User: The target is the peptide methionine sulfoxide reductase MsrA: MSDASHDDELETATLGGGCFWCVEAVLKELDGVRSVTSGYAGGHVEDPSYEAVCRGETGHAEVVQVAFAPETIAFRDLLEVFFTIHTPTTLNREGPDVGSQYRSAVYYHNDEQRRVVESVIGELEPLYDDDIVTEVEPLETFYPAEEYHQDYFDKNPSDTYCTVNVNPKLSKLREKHAELLA
The starting nanobody, numbered sequentially along the chain, is: QVQLVESGGGLVQAGGSLRLSCAVSGRNIHRMATGWFRQAPGKEREFVAGITPFGGTTYVADSAKGRFTISRDNAKNSVYLQMDSLKPEDTALYYCAAGYLSPDAREDEFADSDYWGQGTQVTVSS

In silico complex, binder last:
Amino acid sequence: MSDASHDDELETATLGGGCFWCVEAVLKELDGVRSVTSGYAGGHVEDPSYEAVCRGETGHAEVVQVAFAPETIAFRDLLEVFFTIHTPTTLNREGPDVGSQYRSAVYYHNDEQRRVVESVIGELEPLYDDDIVTEVEPLETFYPAEEYHQDYFDKNPSDTYCTVNVNPKLSKLREKHAELLA
Amino acid sequence: QVQLVESGGGLVQAGGSLRLSCAVSGRNIHRMATGWFRQAPGKEREFVAGITPFGGTTYVADSAKGRFTISRDNAKNSVYLQMDSLKPEDTALYYCAAGYLSPDAREDEFADSDYWGQGTQVTVSS
Repeated sequence: MSDASHDDELETATLGGGCFWCVEAVLKELDGVRSVTSGYAGGHVEDPSYEAVCRGETGHAEVVQVAFAPETIAFRDLLEVFFTIHTPTTLNREGPDVGSQYRSAVYYHNDEQRRVVESVIGELEPLYDDDIVTEVEPLETFYPAEEYHQDYFDKNPSDTYCTVNVNPKLSKLREKHAELLA
Repeated sequence: QVQLVESGGGLVQAGGSLRLSCAVSGRNIHRMATGWFRQAPGKEREFVAGITPFGGTTYVADSAKGRFTISRDNAKNSVYLQMDSLKPEDTALYYCAAGYLSPDAREDEFADSDYWGQGTQVTVSS
């Protein structure tokens, strides 16, 4: 039994599925997820503010960047949770949140991630009445969001937005993926 | 297109009350800072009251504290200003403002709102 740390063998994923508070809150509950950072990716403006992203001026999606231990949770498992907790068939919308920043997106870090996400989407397509519209592109630059946005649900569990929008996604996680919880 | 449409203004006697409404279309107000400004003839536009995004901090200008209350109804996508104990010096054109400001925004940042209504006149007679 080795004492060597395997925490240095982390993989990173960048995923957008609506409001990053919601995606962060869900993915933080998974066994093998070491950190989840809310931010922006997929657009053309450097160092965007949350406000500029909300105005639709940057082309960025709200995303989370996830550091995870692949020996504990595979990228495919992470994607299955991700696709469970958001609606990948609505262009530039997630539930009540309308705007290109709320689009379904996977920004892959390497060719293996690309292949896995395309495989998962292919398996999921028959389950939906509408086409999956998830943007699948290479990651260019990830911009961390302002500190106010990090761990937002943990800091504000009674926030009205959170009680209406995050809690149902957590319930769905617990119902459908209990085996992946920490 | 974001549009802000104020209503509820009018003529009222001193000591009376009015409720201003601002209907917002094209954007969800929950994610926006929303507020009210006013401008009397010959004066600069001044802040009256505001709410930061996500139902956070509420600000009321010193001249209106204890008399005016700002609120929002996310289901109707509307912002309200309840004005009680009105004084002649409250006479002004009242503007609704909405913008993408930080949840930590200070009162003076509401002037940087992205969207402004046309205003509704409030006239308080002595």

Model: All structures and outcomes here come from a structural model, so they are plausible predictions that remain unmeasured.

User: What does Y100T+P103L do in CDR3?

Model: It scores far below the start. The binder's Tyr100 lies against the target's Glu51, Cys54 and Arg55, with a backbone hydrogen bond to Arg55, while Pro103 rests on the target's Tyr148. With both replaced, the model cannot place the nanobody reliably, and the loss cannot be assigned to either substitution.

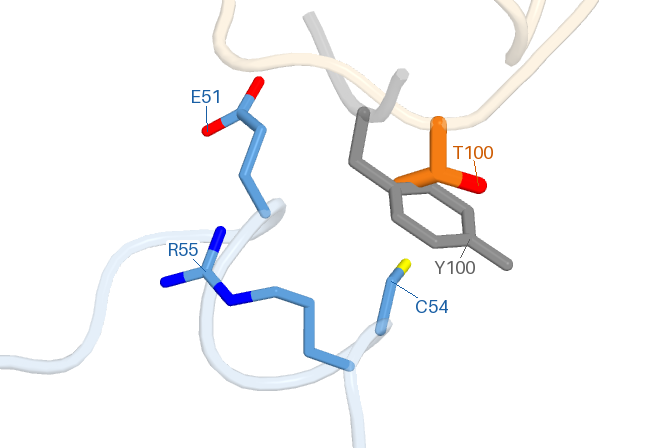
Y100T is shown with the old side chain in gray, the new in orange, and the target's Glu51, Cys54 and Arg55 in blue. The close-ups each come from a single predicted structure, whose polar contacts are dashed; the text counts only contacts that most of the models share.

User: And H30F, in CDR1?

Model: Predicted affinity is much higher, making this the best design so far. His30 touches only the target's Tyr161, whereas Phe30 also reaches Trp21. A larger, nonpolar ring probably suits these aromatic neighbors.

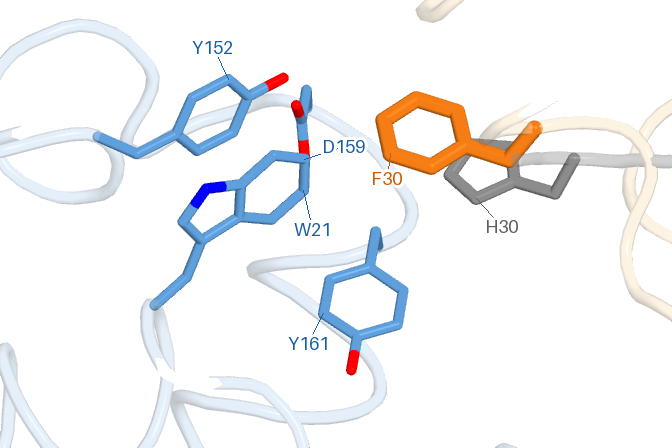
H30F beside the target's Trp21, Tyr152, Asp159 and Tyr161.

User: What about adding S102P+D108E in CDR3?

Model: This scores above the Phe30 design, and both substitutions carry forward. The binder's Ser102 only grazes the target's Glu51, while Pro102 settles against it and may stiffen the loop. Position 108 makes no lasting contact either way. Proline is the likelier contributor, though the pair is not separated.

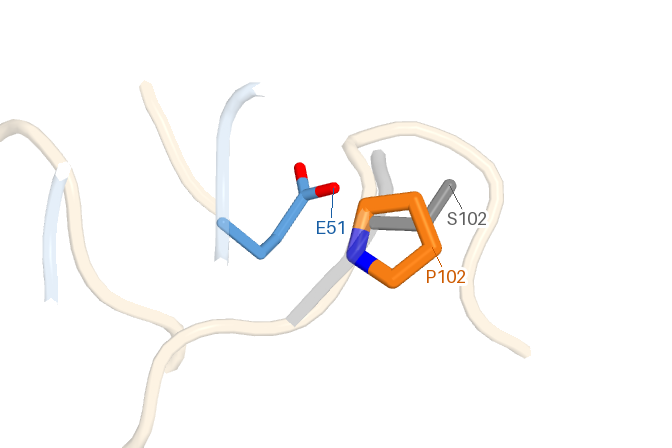
S102P beside the target's Glu51.

User: Suppose F30H+P102S restores those two residues?

Model: The design is far less likely to bind, by the model. His30 keeps the target's Tyr161 and hydrogen-bonds to Asp159 but loses Trp21, and Ser102 has little hold on Glu51.

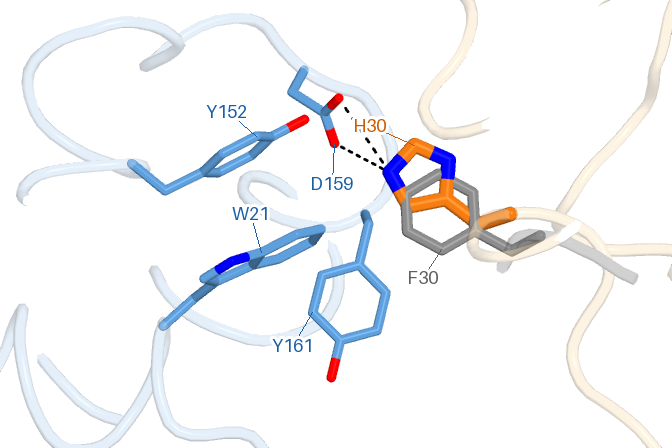
F30H with the target's Trp21, Tyr152, Asp159 and Tyr161.

User: How does R31H fare in CDR1?

Model: It scores higher and becomes the best design so far. Arg31 forms a salt bridge with the target's Asp97 and hydrogen bonds to its Tyr50, Tyr102 and Tyr161. His31 hydrogen-bonds to Tyr50 and Asp97 and nestles against Trp21 and Tyr161. A compact ring offering both polar bonds and aromatic packing seems to outweigh the salt bridge.

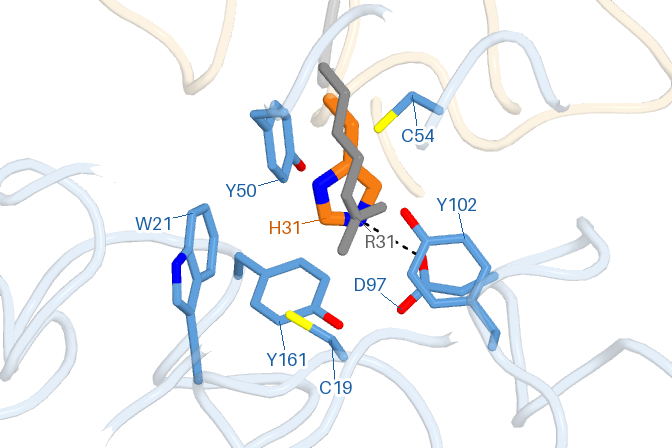
R31H among target residues including Trp21, Tyr50, Asp97 and Tyr161.

User: From there, what about H31V+Y100I?

Model: Predicted affinity is much lower, and no dependable binding arrangement emerges. Valine cannot make His31's side-chain hydrogen bonds, and isoleucine lacks Tyr100's broad face. Either or both could be responsible.

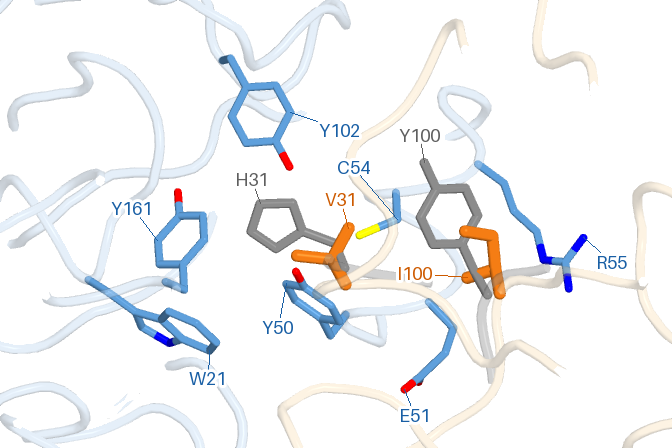
H31V+Y100I near target residues including Trp21, Tyr50, Glu51 and Arg55.

User: And D114V in CDR3?

Model: It scores well below the best design so far. The binder's Asp114 forms a salt bridge with the target's Arg55, whereas uncharged Val114 holds no stable contact. That charge pairing appears important.

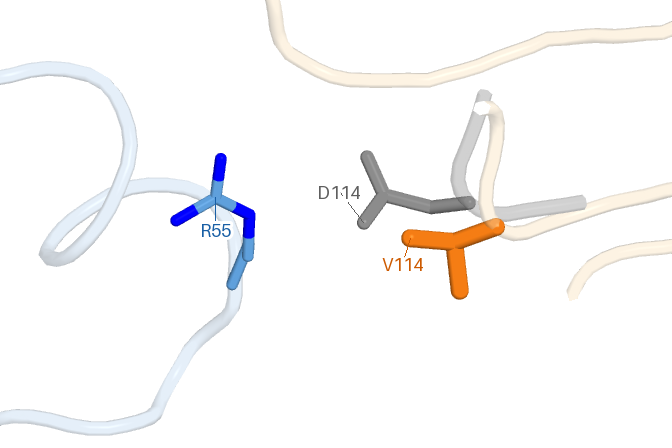
D114V beside the target's Arg55.

User: What happens with F54L in CDR2?

Model: By the model, binding is much less likely. The binder's Phe54 sits among the target's Trp21, Tyr50, Tyr148 and His149. Leu54 keeps Trp21 and picks up Tyr152 but loses the other three, suggesting that this site wants a flat ring as well as hydrophobicity.

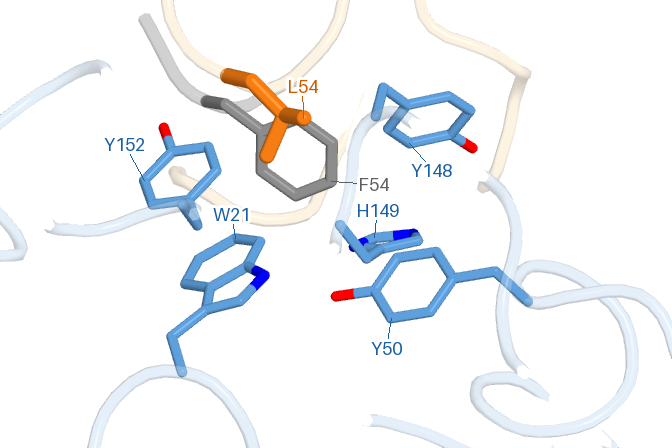
F54L among the target's Trp21, Tyr50, Tyr148, His149 and Tyr152.

User: How does F30H+P102S do with His31 present?

Model: It again scores far below the best design so far. Ser102 scarcely reaches the target's Glu51. This time His30 retains both Trp21 and Tyr161, so losing Trp21 cannot be the general explanation.

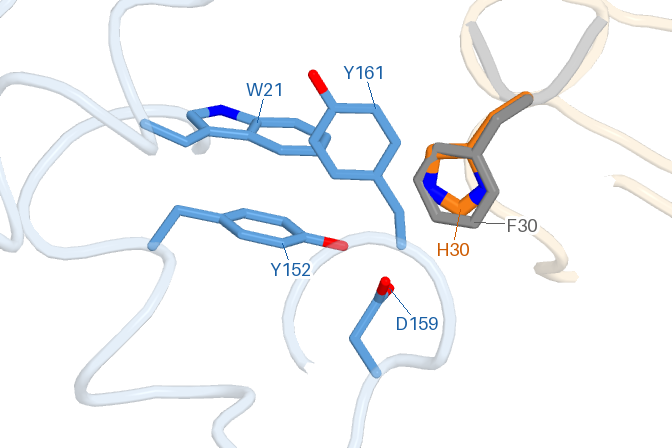
F30H near the target's Trp21, Tyr152, Asp159 and Tyr161.

User: What about Y100E?

Model: Predicted affinity is far lower, with no reliable placement on the target. Glutamate might seem a match for the target's Arg55, but it removes the ring and brings negative charge near Glu51. This single substitution points to the binder's Tyr100 as an anchor.

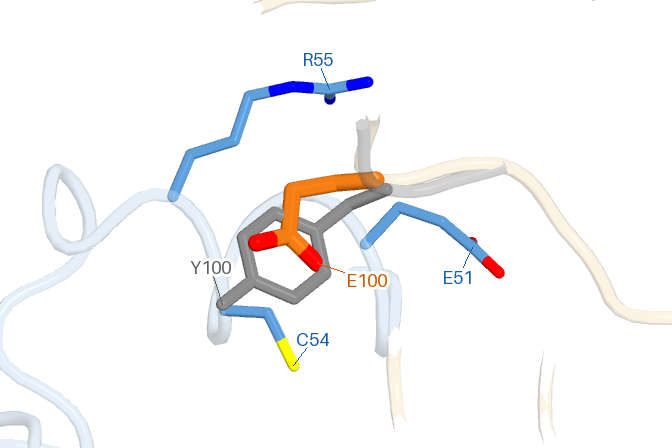
Y100E beside the target's Glu51, Cys54 and Arg55.

User: And F30H alone?

Model: It scores below the best design so far. His30 contacts the target's Trp21 and Tyr161 and adds a hydrogen bond to Asp159, so the contacts alone do not explain the drop. Phenylalanine's less polar ring may be easier to bury. The loss is milder than with F30H+P102S, suggesting that proline beats serine at binder position 102.

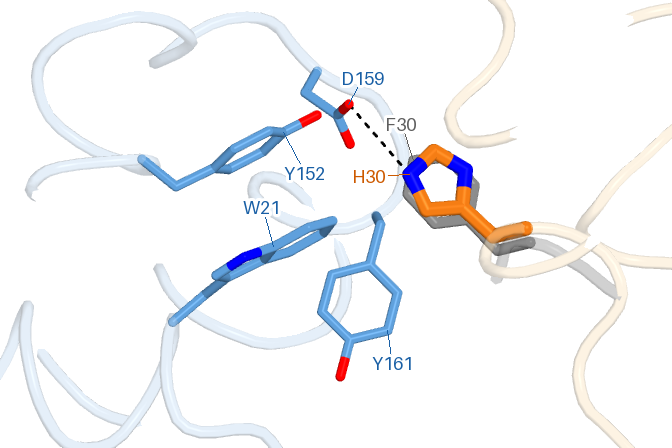
F30H alongside the target's Trp21, Tyr152, Asp159 and Tyr161.

User: What does F30L+F54V do?

Model: The design is much less likely to bind, by the model, which finds no convincing pose. Both binder rings that contact the target's Trp21 from these positions become smaller aliphatic groups, and their separate effects are unresolved.

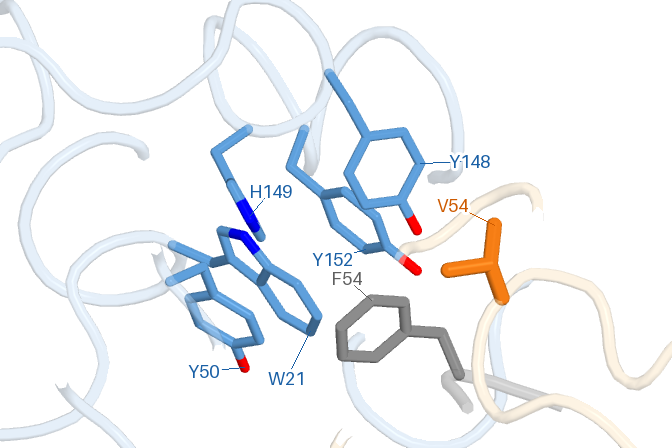
F54V near the target's Trp21, Tyr50, Tyr148, His149 and Tyr152.

User: How about H31W?

Model: Its predicted affinity is much lower. Trp31 presses against the target's Cys19, Trp21, Asp97 and Tyr161 and hydrogen-bonds to Asp97 and Tyr102, but loses histidine's bond to Tyr50. Despite the extra contacts, the bulkier ring may fit poorly.

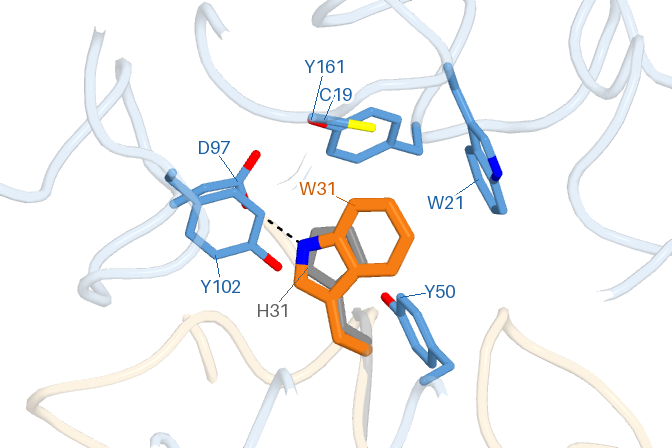
H31W among target residues including Cys19, Trp21, Tyr50 and Asp97.

User: And F30A+L101F?

Model: This scores far below the best design so far. Ala30 loses the target's Trp21 and hardly reaches Tyr161, while CDR3's Phe101 only brushes Glu51, as leucine does. Elsewhere, the binder's His31 gains packing on Asp97, but Phe54 loses Tyr50, Tyr148 and His149. The pair seems to shift the wider interface.

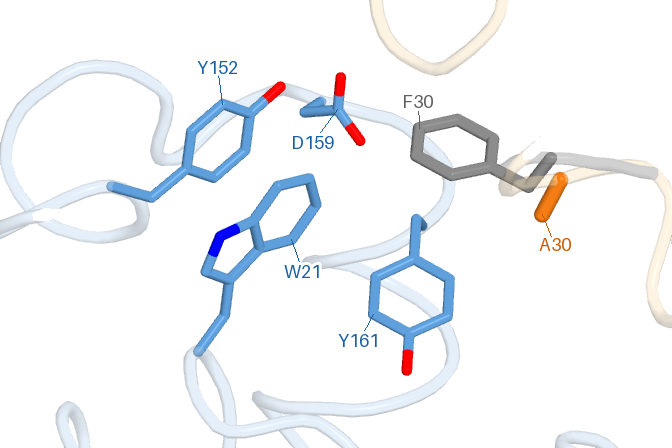
F30A near the target's Trp21, Tyr152, Asp159 and Tyr161.

User: What about G26I in CDR1?

Model: Binding is far less likely, by the model. Both residues merely skim the target's Val98, so contacts do not account for it. Glycine may permit a backbone shape that the loop needs.

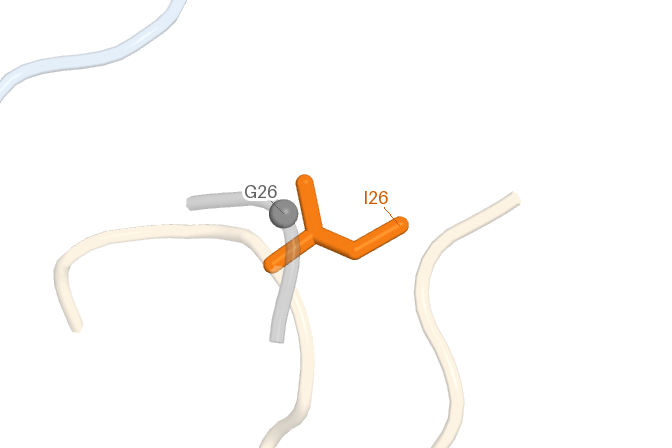
G26I, with no target residue close enough to draw.

User: And G26M+H31M?

Model: It scores much lower than the best design so far. Met26 also only grazes the target's Val98. Met31 keeps the packing on Trp21 and Tyr161 but loses the hydrogen bonds to Tyr50 and Asp97. Those bonds or the missing glycine could explain the result.

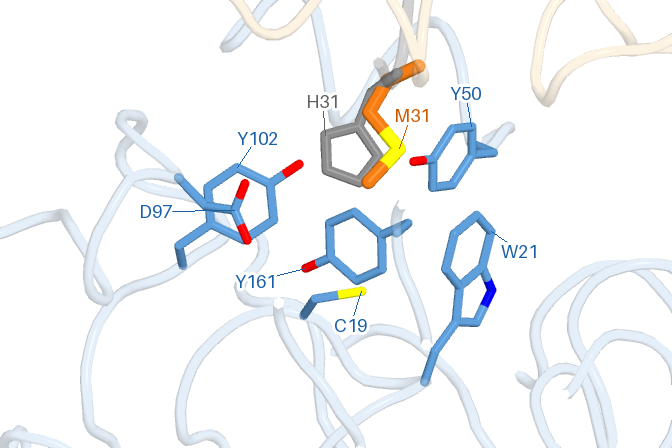
H31M among target residues including Trp21, Tyr50, Asp97 and Tyr161.

User: How does F30M compare?

Model: Predicted affinity is far lower. Met30 keeps the target's Tyr161 but loses Trp21. A flexible hydrophobic chain apparently cannot stand in for the rigid ring.

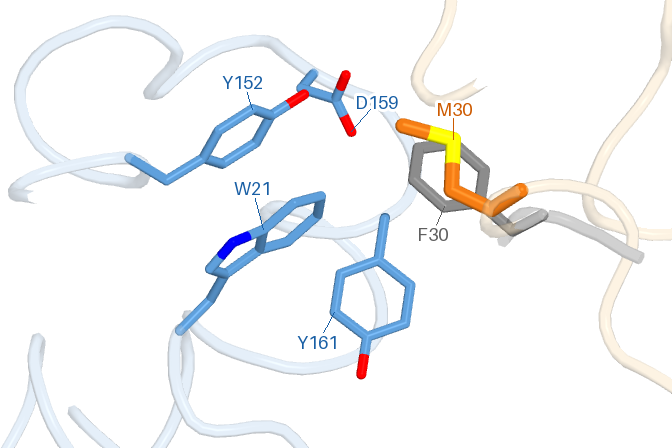
F30M beside the target's Trp21, Tyr152, Asp159 and Tyr161.

User: What does P102R do?

Model: It scores about level with the best design so far, and proline stays. Arg102 makes only glancing contact with the target's Glu51 and forms no salt bridge. Neither proline's rigidity nor its packing therefore seems essential.

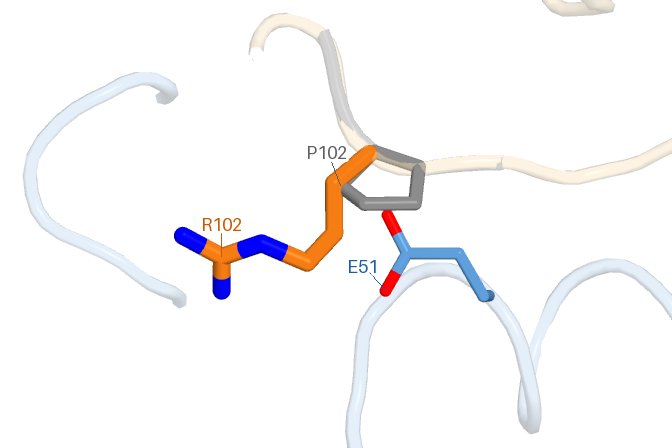
P102R beside the target's Glu51.

User: Which design is best overall, and what does this target want?

Model: The best carries H30F+R31H+S102P+D108E and scores far above the start, with a confidently predicted interface: QVQLVESGGGLVQAGGSLRLSCAVSGRNIFHMATGWFRQAPGKEREFVAGITPFGGTTYVADSAKGRFTISRDNAKNSVYLQMDSLKPEDTALYYCAAGYLPPDAREEEFADSDYWGQGTQVTVSS

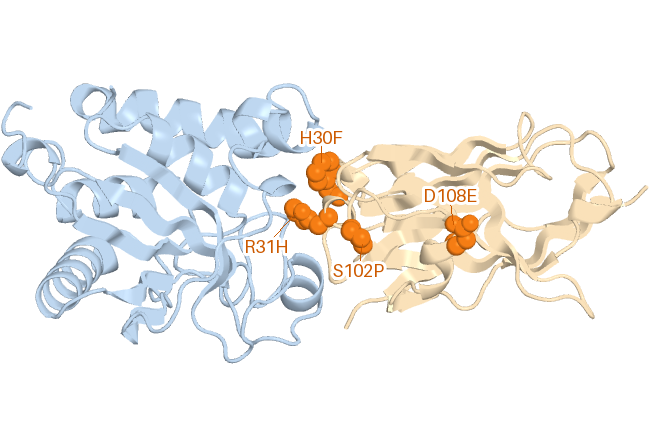
The whole final complex, with the target pale blue, the binder pale orange, and side chains that differ from the start as orange spheres.

The predictions favor binder rings against the target's aromatic residues: Phe30 on Trp21 and Tyr161, and Phe54 among Trp21, Tyr50, Tyr148 and His149. Binder position 31 does best with histidine, a compact ring that hydrogen-bonds to Tyr50 and Asp97. The binder's Asn28 also bonds to Asp97, though it is never varied.

In CDR3, they favor Tyr100 against the target's Glu51, Cys54 and Arg55, and a negative charge at 114 to pair with Arg55. The binder's Pro103 rests on Tyr148 but is never substituted alone, and position 102 accepts proline or arginine.

The model argues against aliphatic replacements for either phenylalanine, tryptophan at 31, glutamate at 100, losing the charge at 114, and bulk in place of Gly26.